# Fitting a helical minibinder to HPr

The target is the bacterial phosphocarrier protein HPr, and the starting design is a 72-residue minibinder.

Target sequence: MPQQRVVRSIIVADPQGLHLRQAAECARVAAQFQCQISLKYGDRQAEDCRSPFDILQLGAGYGAEIIIEAVGPDAEQAVREIADILTSSYPA

Starting design: SSLEEDLELLEFLGRELRRMARRLRRAAAAADDDEDSAEAIAEELAFFLKLRRDFRDFRREVMAELRRRRSQ

The binder lays two helices against a helical face of HPr. From helix 1, L9, F12 and L13 cover the area around the target's A24, while D6 forms a salt bridge with the target's R21. Further along, the binder's L13, E16, L17 and M20 meet F47 and L51 from helix 2 around the target's F53. The binder's F58 rests against R21.

All structures and binding effects here are inferred by computation, not observed in experiments. Each variant is built on the best design so far and compared with it.

## Around the target's F53

The first variant makes the substitution M20K in helix 1, where the methionine lies against the target's F53. Predicted affinity rises, and K20 is carried forward. The lysine still touches F53, so the contacts alone do not explain the gain. Its long hydrocarbon stem may serve the ring as methionine did, while its charged tip is more comfortable in water.

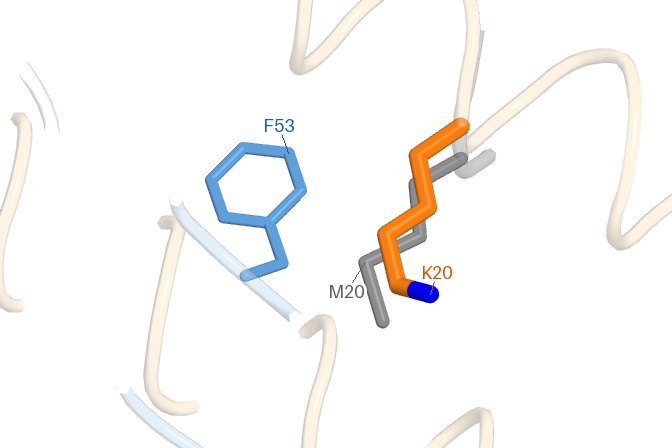
The binder's M20K beside the target's F53, with the old side chain in gray, the new one in orange and target residues in blue. Here and below, any dashes link polar atoms that lie close in one sampled model; only those that persist from model to model count as bonds in the text.

Across on helix 2, L51 also touches the target's F53. The substitution L51I is predicted to strengthen binding, and it is kept. Isoleucine holds on to F53 and reaches the target's L56 as well. Elsewhere, the binder's F48 joins in against F53 as E16 leaves it. Leucine and isoleucine are the same size, so the likely advantage is shape: branching closer to the backbone may fit this hydrophobic patch more snugly.

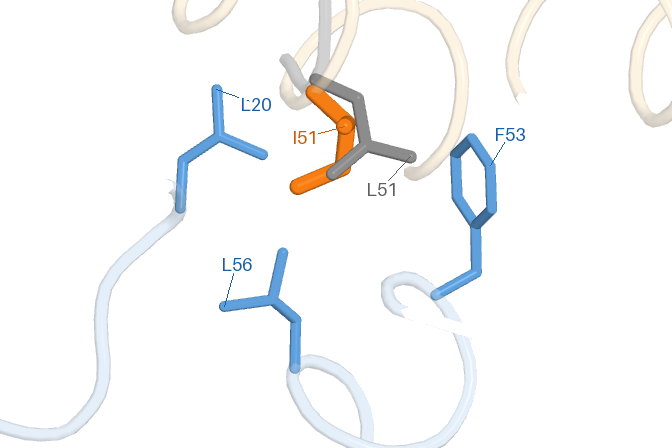
L51I with the target's L20, F53 and L56.

Next, I51Y puts tyrosine in place of that isoleucine, which sits against the target's F53 and L56. Predicted affinity falls sharply, so I51 stays. Tyrosine touches the same residues, and the binder's E44 gains a hydrogen bond to the target's Q57, though the binder's L9 loses the target's E25. A large ring with a polar hydroxyl is probably a poor match for a space that suits a compact aliphatic group.

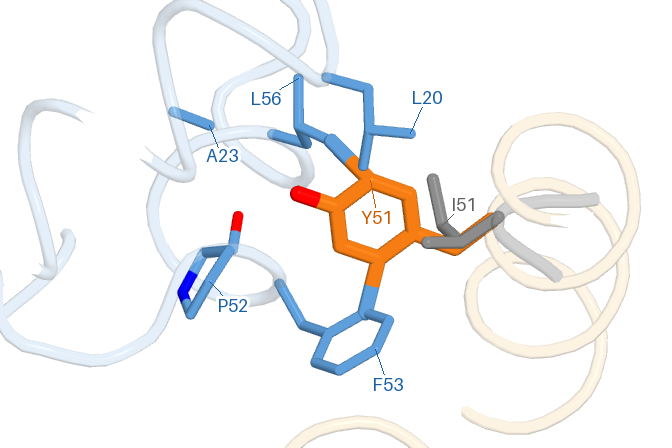
I51Y among the target's L20, A23, P52, F53 and L56.

Back on helix 1, L17K replaces another leucine touching the target's F53. The modelled interaction gets weaker, and the leucine is retained. K17 still meets F53, and the binder's K20 gains a salt bridge with the target's D54. Further away, however, the binder's E8 loses a salt bridge with the target's R28, and L9 loses the target's A24 and E25. Position 17 may be too sheltered for a charge, so that accommodating one shifts the helix.

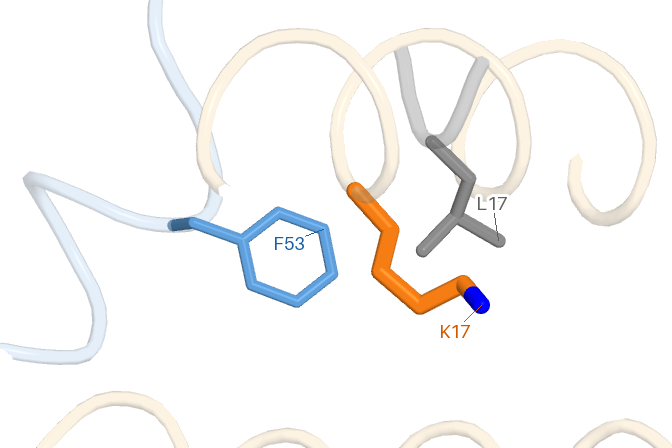
L17K next to the target's F53.

## The L20–A24 patch and its borders

One variant combines L13M and F58W. In the best design so far, L13 touches the target's L20, A24 and P52, and F58 touches its R21. Predicted affinity increases, and both substitutions are carried forward. M13 adds the target's F53 to the leucine's contacts, while W58 spreads from R21 onto L20 and A24. The binder's L9 also reaches R21, although F12 gives up P52 and F47 gives up F53. A flexible methionine and a broad tryptophan plausibly cover this nonpolar patch more fully, but their contributions cannot be separated.

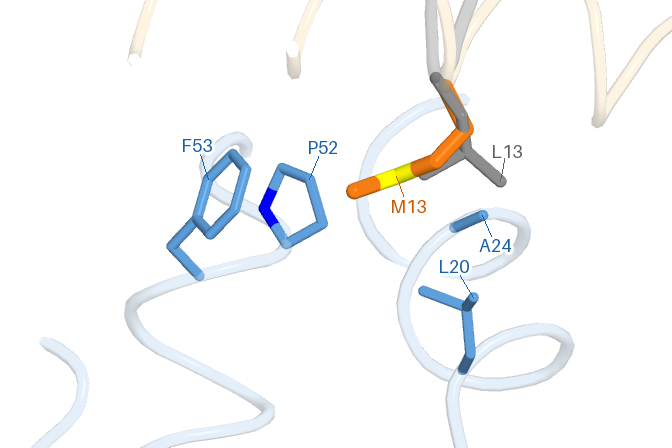
L13M with the target's L20, A24, P52 and F53.

E5L and E16Q together remove two acidic side chains from helix 1. At this stage E5 forms a salt bridge with the target's R21, and E16 rests on its P52. Predicted affinity is essentially unchanged, and neither substitution is adopted. L5 only grazes the target's E25 and R28, while Q16 keeps the P52 contact. Neither negative charge appears essential.

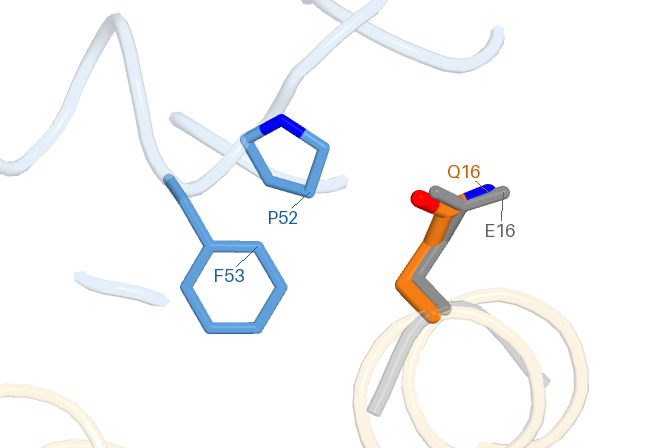
E16Q near the target's P52 and F53.

S2R alters the loop at the binder's N-terminus, where serine has no consistent contact with HPr. The modelled interaction stays about as strong, so serine remains. The arginine reaches the target's R21, but this brings two positive charges together, which may cancel any benefit from the added contact.

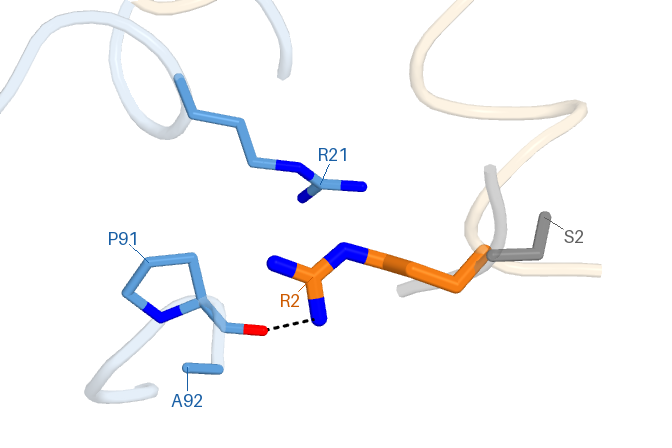
S2R with the target's R21, P91 and A92.

The next pair is F12M and M13Y. The binder's F12 lies across the target's A24, A27 and R28, and M13 touches L20, A24, P52 and F53. This variant is a poorer predicted binder and is set aside. M12 makes no lasting contact, and Y13 no longer reaches L20. The binder's E5 takes over the R28 salt bridge from E8, and L9 loses the target's R21 and E25. Alanines leave a shallow surface that a flat ring can cover well, so losing F12 is a plausible cause, though the bulkier residue at 13 may share the blame.

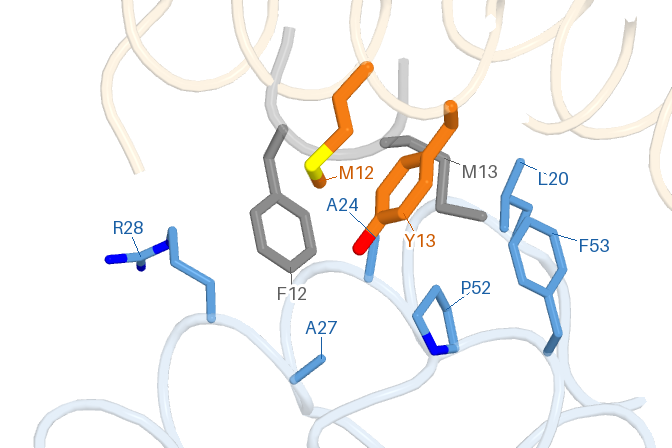
M13Y and F12M against the target's L20, A24, A27, R28, P52 and F53.

F12N and F48M replace the ring over the target's A24, A27 and R28 along with the helix 2 ring that touches its F53. The pair is predicted to weaken binding greatly, and both phenylalanines stay. Neither N12 nor M48 keeps a stable hold on the target. The design probably suffers from uncovering nonpolar surface in two places, though the cost of each is unknown.

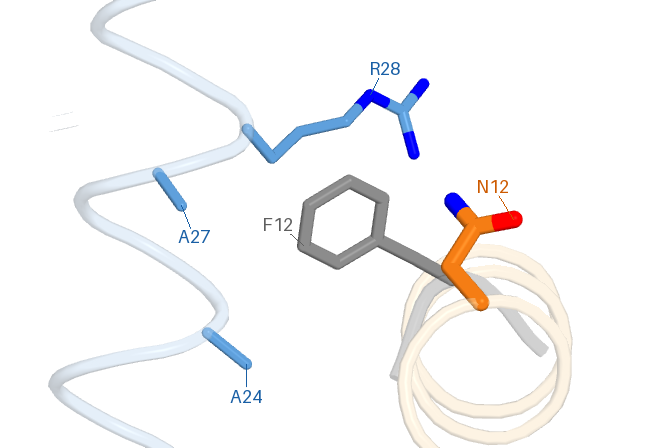
F12N beside the target's A24, A27 and R28.

E16K reverses the charge of the binder residue resting on the target's P52. Predicted affinity hardly moves, and E16 is kept. Lysine touches P52 just as glutamate and glutamine did, suggesting that the contact relies on the side chain's stem and is largely indifferent to its tip.

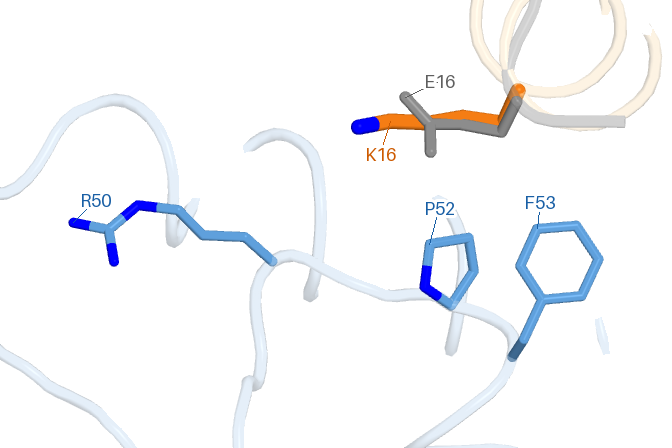
E16K near the target's R50, P52 and F53.

## The charged edge at R21, E25 and R28

E5L now appears alone, replacing the glutamate that pairs with the target's R21. The variant is a comparable predicted binder and is not carried forward. Leucine merely brushes the target's R21, E25 and R28. The lost salt bridge seems to be worth little, perhaps because it is exposed to water and the binder's D6 also pairs with R21.

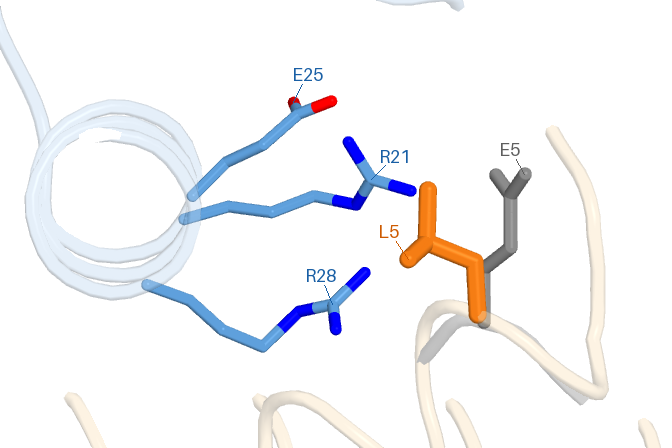
E5L with the target's R21, E25 and R28.

L9E and F12H are made together. The binder's L9 lies along the target's R21, E25 and R28, next to F12 on A24, A27 and R28. Predicted affinity decreases steeply, and the variant is dropped. E9 still touches E25 and forms a salt bridge with R28, but the binder's E8 loses its own bridge to that arginine. H12 has only a glancing contact with R28. These charged target residues have hydrocarbon stems, and a relocated salt bridge probably cannot replace nonpolar cover over those stems and the neighboring alanines.

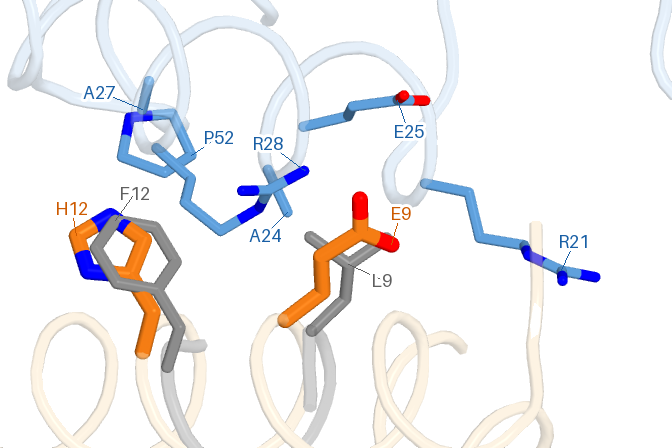
L9E and F12H with the target's R21, A24, E25, A27, R28 and P52.

Another variant pairs E8T with L9Y, changing the glutamate that bridges to the target's R28 and the leucine along its R21, E25 and R28. The modelled interaction gets much weaker, so E8 and L9 remain. Threonine touches R28 but cannot form a salt bridge, and tyrosine meets E25 and R28 while missing R21. The lost charge pair, the fit of the larger ring or both could be responsible.

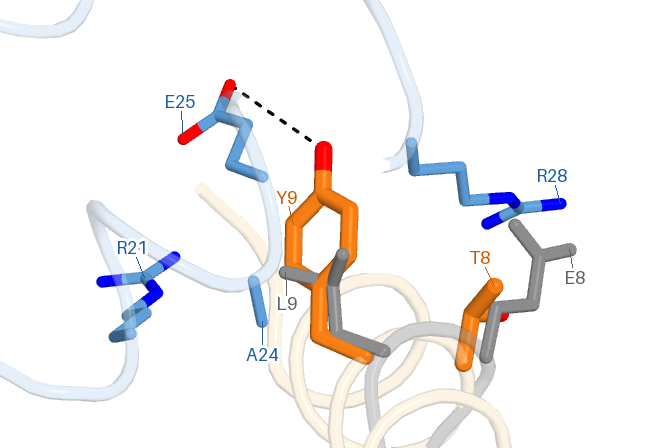
L9Y and E8T with the target's R21, A24, E25 and R28.

S2R and E5L return in combination, replacing a serine with no regular target contact and the glutamate paired with the target's R21. Predicted affinity holds about level, and the best design so far is unchanged. R2 skims the target's R21, P91 and A92, and L5 skims E25. Together, as separately, they seem too peripheral to matter much.

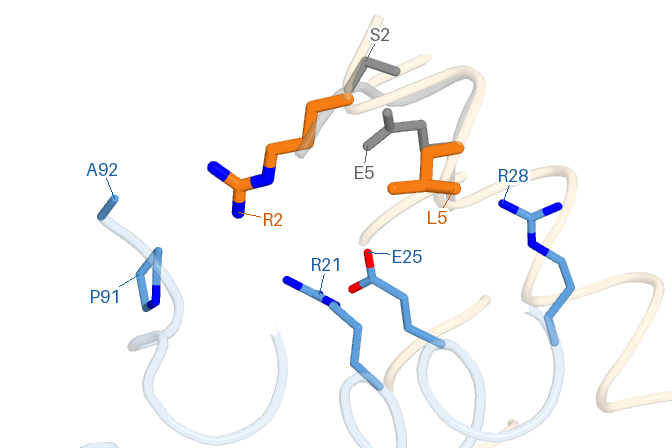
E5L and S2R near the target's R21, E25, R28, P91 and A92.

D6Y replaces the binder's other acidic partner for the target's R21. Predicted affinity falls, and the aspartate stays. Tyrosine lies against R21 without the salt bridge, and the binder's L9 loses its contact with that arginine. Compared with E5, D6 appears to be the more useful partner, possibly because its short side chain holds R21 where L9 can reach it.

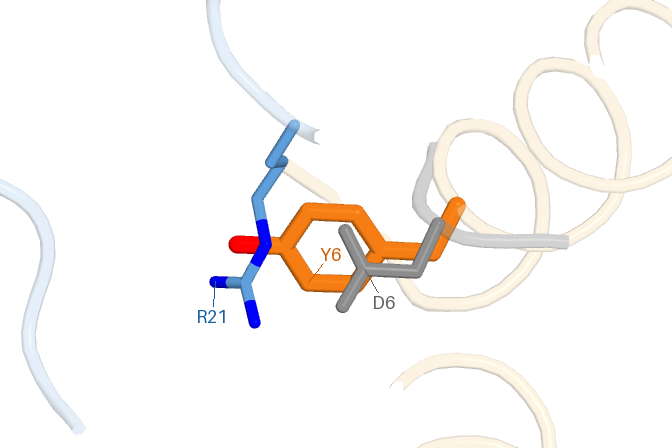
D6Y beside the target's R21.

## Flanking the target's L20 and F53

E35G and F55Y both alter helix 2. E35 has no persistent target contact, and F55 only brushes the target's L20. The modelled interaction is about the same, and neither is adopted. G35 remains out of contact and Y55 touches L20 just as lightly, consistent with both positions lying outside the core of the interface.

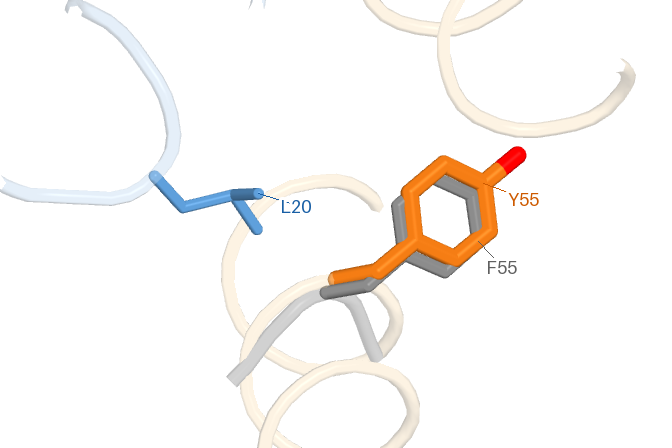
F55Y near the target's L20.

L17V shortens the helix 1 leucine that touches the target's F53. Predicted affinity shows no clear change, so L17 stays. Valine makes only faint contact with the ring. Close contact here therefore seems dispensable, which supports the idea that the trouble with lysine was its charge.

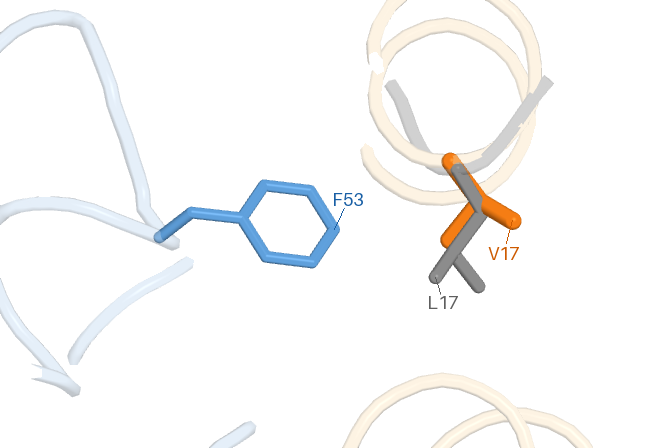
L17V next to the target's F53.

## What HPr wants from a binder

The best design overall carries M20K, L51I, L13M and F58W. It is a far better predicted binder than the starting design, and its interface is modelled with confidence.

Final design: SSLEEDLELLEFMGRELRRKARRLRRAAAAADDDEDSAEAIAEELAFFLKIRRDFRDWRREVMAELRRRRSQ

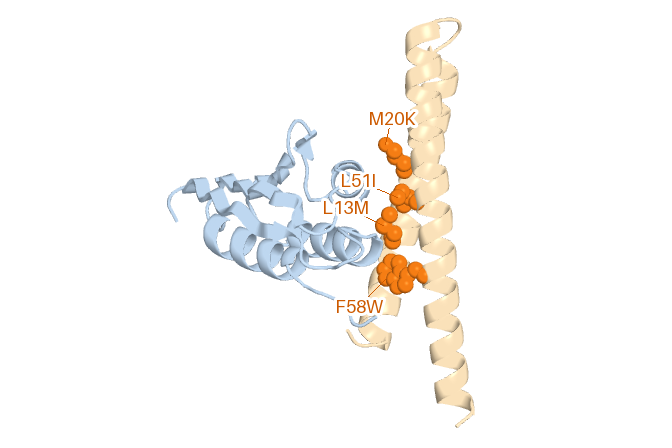
The final complex, with the target in pale blue, the binder in pale orange and the side chains that differ from the start as orange spheres.

The predictions favor nonpolar cover from the target's L20, A24 and A27 across to P52, F53 and L56. On the binder, that means a compact, branched isoleucine at 51, and flexible methionine at 13 together with broad tryptophan at 58. They also favor keeping leucine at 9 and phenylalanine at 12 and 48, although these were only changed in pairs. Position 17 suits a modest aliphatic residue, while 20 does better with lysine than methionine.

At the charged edge, the models favor D6 for the target's R21 and, less certainly, E8 for its R28. Binder positions 2, 5, 16, 35 and 55 tolerate the substitutions tried. The changes to avoid are tyrosine at 51 or 6, lysine at 17, and polar replacements for L9 and F12, even when they bring a new salt bridge.